Student: The target is a bacterial head-tail connector protein: MEFQVVKGARTEGAAIITLEQAKANSKIDYDYEDALLQMYVDAIVDEFEGYTGSVILEREVSLYGSQWPTAKLVTGISPVQHISAVKYMDVDGVEQTLPTANYTVLKYDSGNGPKIVFNGELPEVEDDNDEAIEIQLVAGYATADMPSDIKKAALLSFSAVETFREDMPIKYNRTIYAVLQPYKKY

The starting minibinder is: NDDEEEKEKKEMLKEIYEIKEEIDKLMKEAKKNGDKKPSEEAKKLLYEFATLVVRYILKFELQ

Co-folded model of the target and the binder:
């Protein structure tokens, strides 16, 4: 059973690090190029998400399908904070909310995120609707809960980019690679 | 193989340096013109520069 993934916008204010934190760590004490340095922070976030295949900055994600899964549904989203709601269009085309008693989230520590198991007697859904079922979830890390090793990797990456931009050699840093490995999808 | 990896590494570094040179040209022109904010082109190139530098570090510094 294949569900379609739709990622919402990142939560406003979501960040791995702030520009101020990156500048302090790199001992930068000028403001005049802040718009340019912000591009480095943005690029590091996007590259980390691309490299790991994980959602790092918090955002809502919806999974759409036409039928209830007959087996465990692999979300393919990592990390997942929680399921916000499971919605469905009933046979009359009216949106309903599936009771939380009818599904269980298995927090299996895999590279493909948690699995969802649907329990009990499930309602019939609207025919010929590719989006008859919507699973709403919150993915990524809230800024307050951002793992410290991801923050460290981001700070080291910012320093590496700034150093190379200033005509200094890229310093080898095995730490960036090592700290991101646990977050990489398989 | 080592030869193919070394070729790829050099090609990626070449791209990084080419983008850096273009950024340097844009910044030098902005300074001469008295511009106080970067152009949208400069922002895009800086984003690409940072992307490639981090990608290079993740791909080759640990192989």
């Amino acid at each position: 059973m294949e569900f379609q993934v739709v990622k919402g916008a990142r939560t406003e204010g979501a960040a791995i690090i702030t520009l101020e934190q990156a500048k302090a760590n790199s001992k930068i004490d000028y403001d005049y190029e802040d718009a340019l340095l912000q591009m480095y922070v943005d690029a590091i976030v996007d590259e980390f998400e691309g490299y790991t295949g994980s959602v790092i900055l918090e955002r809502e994600v919806s999974l759409y399908g036409s039928q209830w899964p007959t087996a465990k549904l692999v979300t393919g989203i990592s990390p997942v904070q929680h399921i916000s709601a499971v919605k469905y269009m009933d046979v009359d085309g009216v949106e309903q909310t599936l009771p939380t008693a009818n599904y269980t989230v298995l927090k299996y520590d895999s590279g493909n995120g948690p699995k969802i198991v649907f329990n009990g007697e499930l309602p019939e859904v609207e025919d010929d609707n590719d989006e008859a079922i919507e699973i709403q979830l919150v993915a990524g890390y809230a800024t307050a809960d951002m793992p410290s090793d991801i923050k460290k990797a981001a700070l080291l990456s910012f320093s590496a980019v700034e150093t190379f931009r200033e005509d200094m050699p890229i310093k080898y840093n095995r730490t960036i690679y090592a700290v991101l490995q646990p977050y990489k999808k398989y | 193989n080592d030869d193919e990896e070394e070729k790829e590494k050099k090609e990626m570094l070449k791209e990084i340096y080419e983008i850096k040179e273009e950024i340097d040209k844009l910044m030098k022109e902005a300074k001469k013109n008295g511009d106080k904010k970067p152009s949208e082109e400069a922002k895009k190139l800086l984003y690409e520069f940072a992307t490639l530098v981090v990608r290079y570090i993740l791909k080759f510094e640990l192989q």

How does it sit?

Tutor: All structures and binding effects here are computed, not measured. The binder's second helix lies across the target's helices, running from target Leu36 and Tyr40, past Glu47, to Tyr177. Its first helix meets a target loop carrying Phe164, Arg165 and Asp167.

Student: True or false: L62H would favor binding.

Tutor: True, as predicted, so this mutant becomes the parent sequence. Leu62, in the binder's tail, touches target Arg174 and Tyr177; histidine keeps only Tyr177. A polar ring may suit this edge, though the contacts alone don't explain the gain.

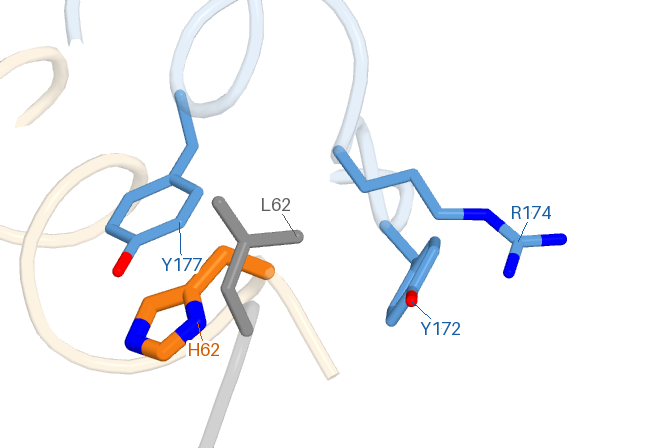
L62H near target Tyr172, Arg174 and Tyr177, with the old side chain gray, the new one orange and target residues blue. Dashes in these pictures mark polar contacts in a single prediction; the text goes by what most predictions agree on, which may be fewer bonds.

Student: Does K20G make it a weaker binder?

Tutor: Yes, weaker in the model. Lys20, on the first helix, lies against target Arg165 and forms a salt bridge with Asp167. Glycine keeps neither contact and may also loosen the helix.

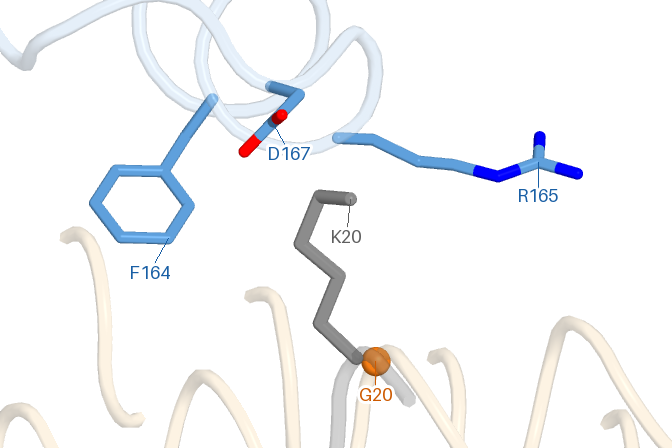
K20G near target Phe164, Arg165 and Asp167.

Student: Are D35W and K43Y together expected to increase affinity?

Tutor: No, a decrease is expected. In the binder's connecting loop, Asp35 has no steady partner, while tryptophan reaches target Tyr32. Lys43, on the second helix, touches target Met39, and tyrosine adds Ala35 and Leu36. The extra contacts don't explain the decline, and neither mutation can be singled out.

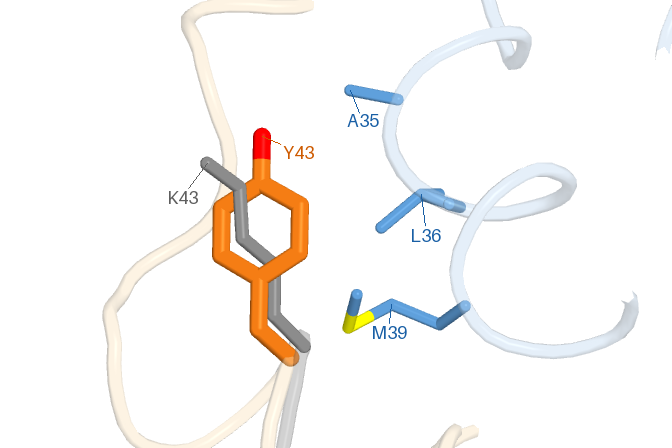
K43Y with target Ala35, Leu36 and Met39.

Student: Could K36I with R55Y give a tighter hold?

Tutor: No, the predicted hold is much looser. Binder loop position 36 has no lasting target contact either way. On the second helix, Arg55 forms a salt bridge with target Glu47; tyrosine still touches Glu47 but offers no positive charge. That is the likelier cause, although K36I could contribute.

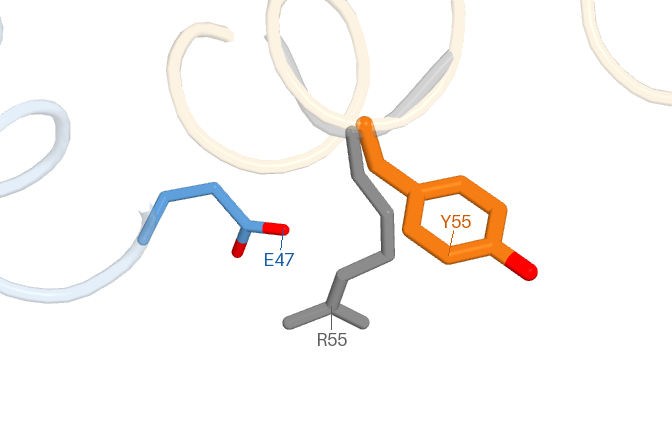
R55Y beside target Glu47.

Student: Estimate whether K20Y improves, impairs or maintains binding.

Tutor: It likely impairs it severely. The mutant has no reliable placement on the target, so its contacts are unknown. Like glycine, tyrosine gives up the charge that pairs with target Asp167, and its bulk may be a further burden.

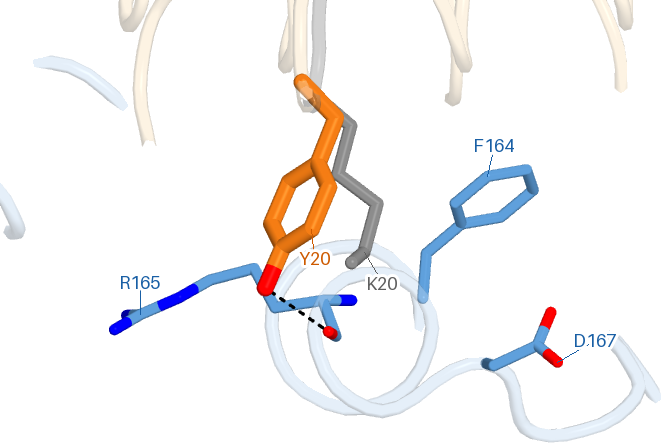
K20Y near target Phe164, Arg165 and Asp167.

Student: True or false: V54L would favor binding.

Tutor: False; predicted binding is about the same, and the parent sequence stays. Val54, on the second helix, rests against target Glu47 and Phe48. Leucine keeps Glu47 and trades Phe48 for Ile44 and Ser157, suggesting room for a slightly larger hydrophobic side chain.

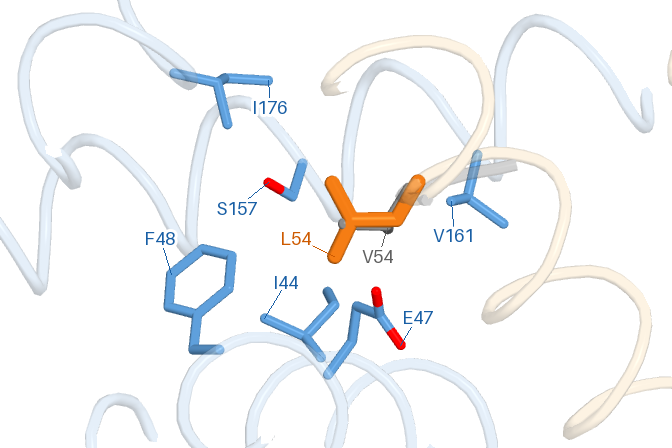
V54L among target Ile44, Glu47, Phe48 and Ser157.

Student: Do M27K and L46M together make it a weaker binder?

Tutor: Stronger, in fact, by prediction, and both enter the parent sequence. On the first helix, Met27 touches target Leu36, whereas lysine forms a salt bridge with Glu33. On the second, Leu46 meets target Leu36 and Tyr40, and flexible methionine adds Met39.

Elsewhere, binder Phe49 gains target Tyr40 and binder Ile57 gains Asn173 and Ile176, while the salt bridges from binder Lys20 and Asp24 disappear. Either mutation could be responsible for the improvement.

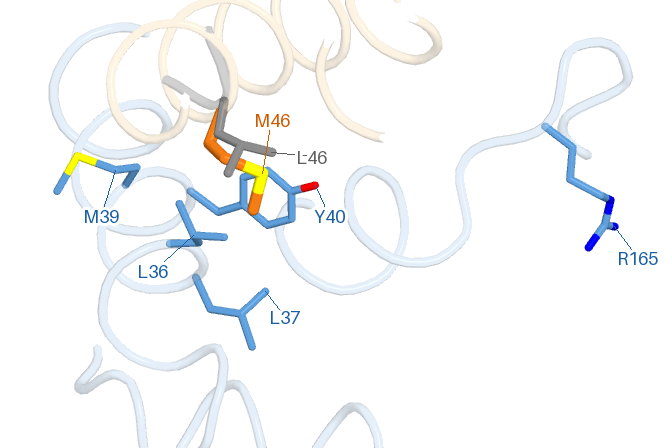
L46M among target Leu36, Met39 and Tyr40.

Student: Is F49M expected to increase affinity?

Tutor: No, little change is expected. Phe49, on the second helix, sits against target Tyr40, Val161 and Phe164. Methionine keeps both aromatic partners and swaps Val161 for Arg165, so a long nonpolar chain seems able to replace the ring.

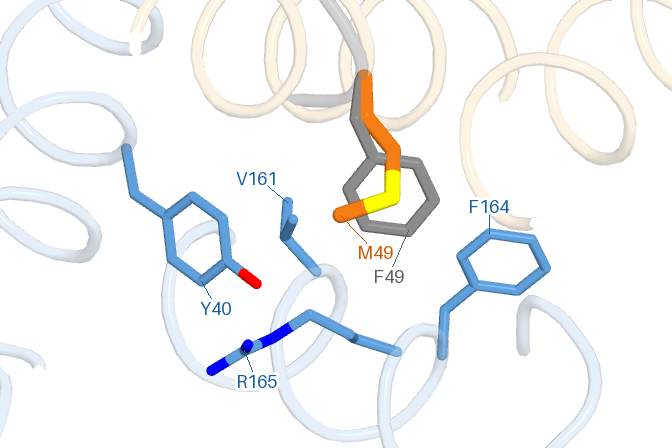
F49M with target Tyr40, Val161, Phe164 and Arg165.

Student: Could Y17E with E61S tighten the hold?

Tutor: No, the modelled hold stays similar. In this parent sequence, Tyr17 on the first helix has no steady partner. Glutamate reaches target Phe164 and Glu166, perhaps offsetting new contact with like-charge repulsion. In the tail, Glu61 and serine both touch target Asn173.

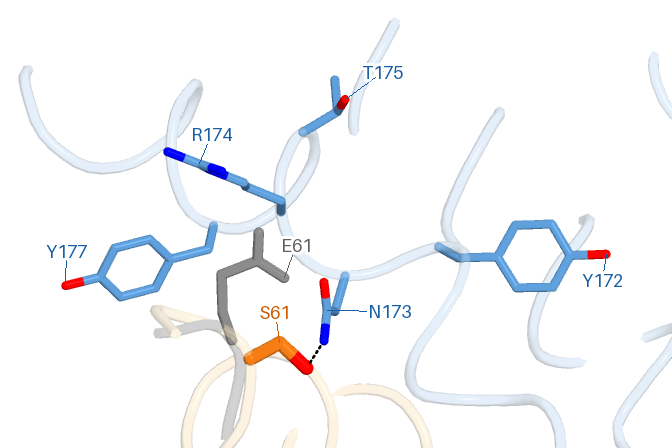
E61S near target Asn173 and Tyr177.

Student: Estimate whether A50G with E61S improves, impairs or maintains binding.

Tutor: It likely maintains it. Ala50, on the second helix, nestles against target Tyr40 and Val161, which glycine only grazes. Ser61 adds a hydrogen bond to the backbone of target Asn173 and a contact with Tyr177. Either the alanine's methyl matters little or the serine compensates.

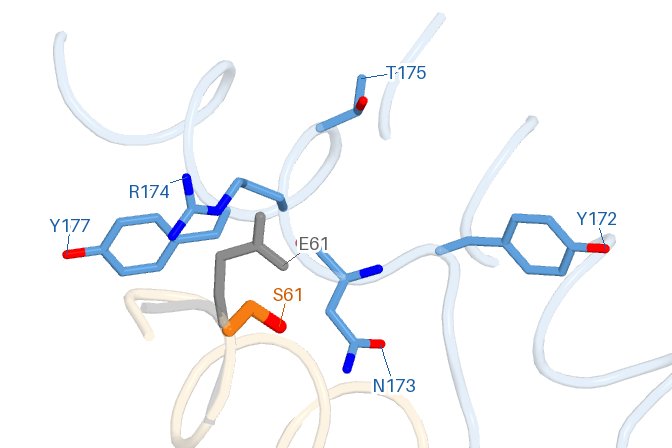
E61S alongside target Asn173, Arg174 and Tyr177.

Student: True or false: L58E would favor binding.

Tutor: False; it is predicted to disfavor binding strongly. Leu58, late in the second helix, fits among target Tyr51, Ile176, Tyr177 and Leu180. Glutamate keeps only the tyrosines, and placing a charge in this hydrophobic pocket is probably costly.

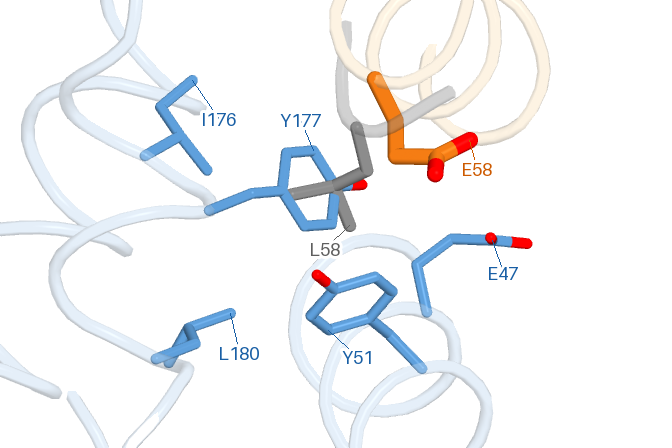
L58E among target Tyr51, Ile176, Tyr177 and Leu180.

Student: Would F49L with T51D make it a weaker binder?

Tutor: Yes, far weaker in the prediction, with no dependable bound arrangement. Leucine may cover target Tyr40, Val161 and Phe164 less well than phenylalanine or the longer methionine. Thr51, on the same binder helix, only brushes target Ala43 and Glu47, but aspartate could repel that glutamate. The two effects can't be separated.

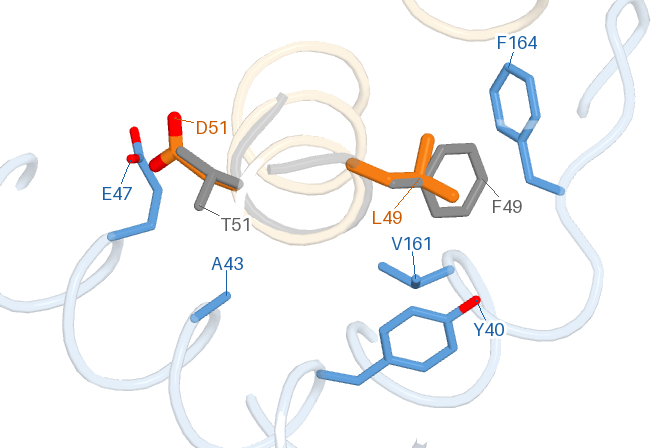
F49L and T51D, laid onto the parent sequence's pose, near target Tyr40, Ala43, Glu47, Val161 and Phe164.

Student: Is E61S alone expected to increase affinity?

Tutor: No, essentially no change is expected. Serine keeps glutamate's contact with target Asn173 and again bonds to its backbone, without evident benefit. That suggests Y17E and A50G are tolerated rather than rescued by the serine.

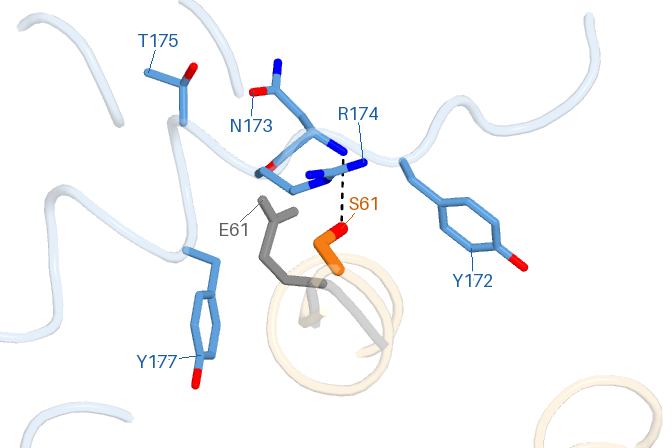
E61S beside target Tyr172, Asn173 and Tyr177.

Student: Could V54A give a tighter hold?

Tutor: No, a far looser one is predicted, and the mutant finds no convincing position. Valine's contacts with target Glu47 and Phe48 lie in the middle of the interface. Since leucine is tolerated, alanine is probably too small to fill the space.

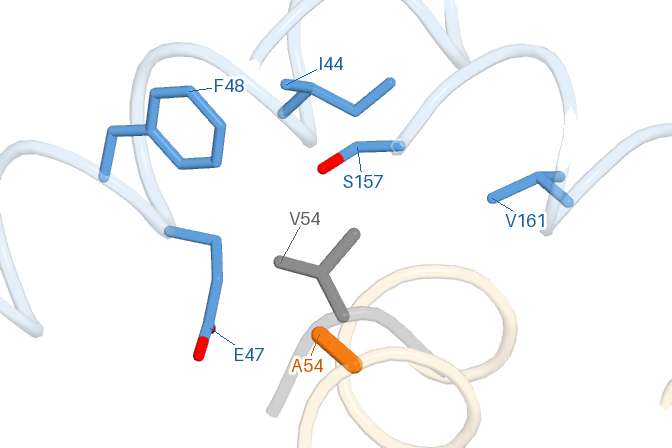
V54A near target Ile44, Glu47, Phe48 and Ser157.

Student: Estimate whether I16A with E61K improves, impairs or maintains binding.

Tutor: It likely maintains it. On the first helix, alanine still touches target Phe164, as Ile16 does. At binder position 61, lysine exchanges target Asn173 for Tyr177. Tolerating even a charge reversal suggests that this tail position is undemanding.

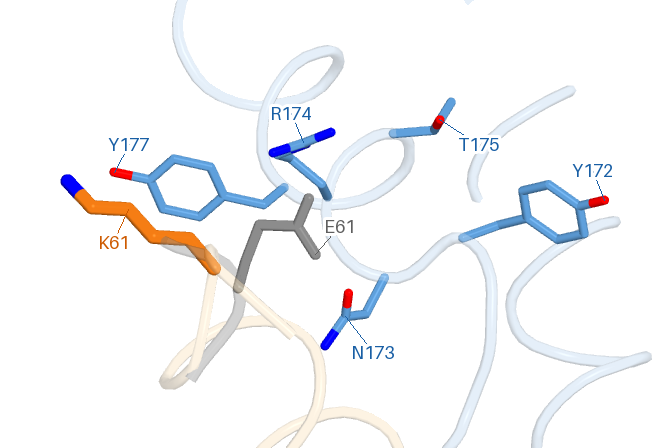
E61K near target Asn173 and Tyr177.

Student: Which design comes out best?

Tutor: The one carrying L62H, M27K and L46M. It is predicted to bind far better than the start, with a confidently modelled interface: NDDEEEKEKKEMLKEIYEIKEEIDKLKKEAKKNGDKKPSEEAKKLMYEFATLVVRYILKFEHQ

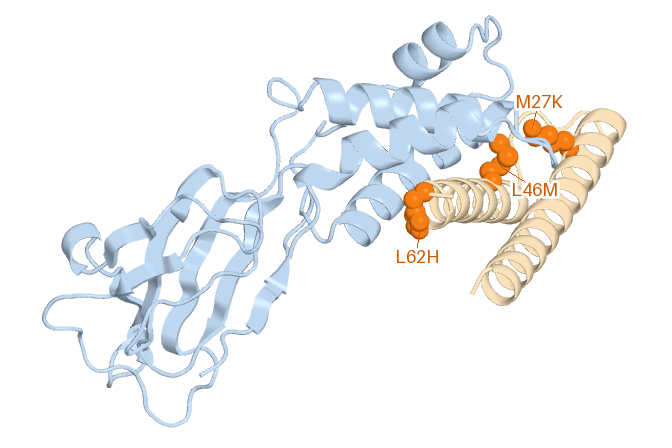
The final complex, with the target pale blue, the binder pale orange and side chains that differ from the start as orange spheres.

Student: So what does this target want from a binder?

Tutor: The predictions favor a hydrophobic face on the binder's second helix: leucine at 58 for the pocket by target Ile176 and Leu180, valine or leucine at 54, and phenylalanine or methionine at 49 against target Tyr40 and Phe164. Met46 and Lys27 are favored as a pair, near target Met39 and Glu33 respectively, and His62 is favored beside target Tyr177.

They also favor keeping Arg55 opposite target Glu47, though that rests on a double mutant, and Lys20 over glycine or tyrosine, though its salt bridge is absent from the final design. Binder position 61 is permissive, and 16, 17 and 50 appear so.

They disfavor a negative charge at 58, a side chain as small as alanine at 54, and the pairs D35W with K43Y, K36I with R55Y, and F49L with T51D.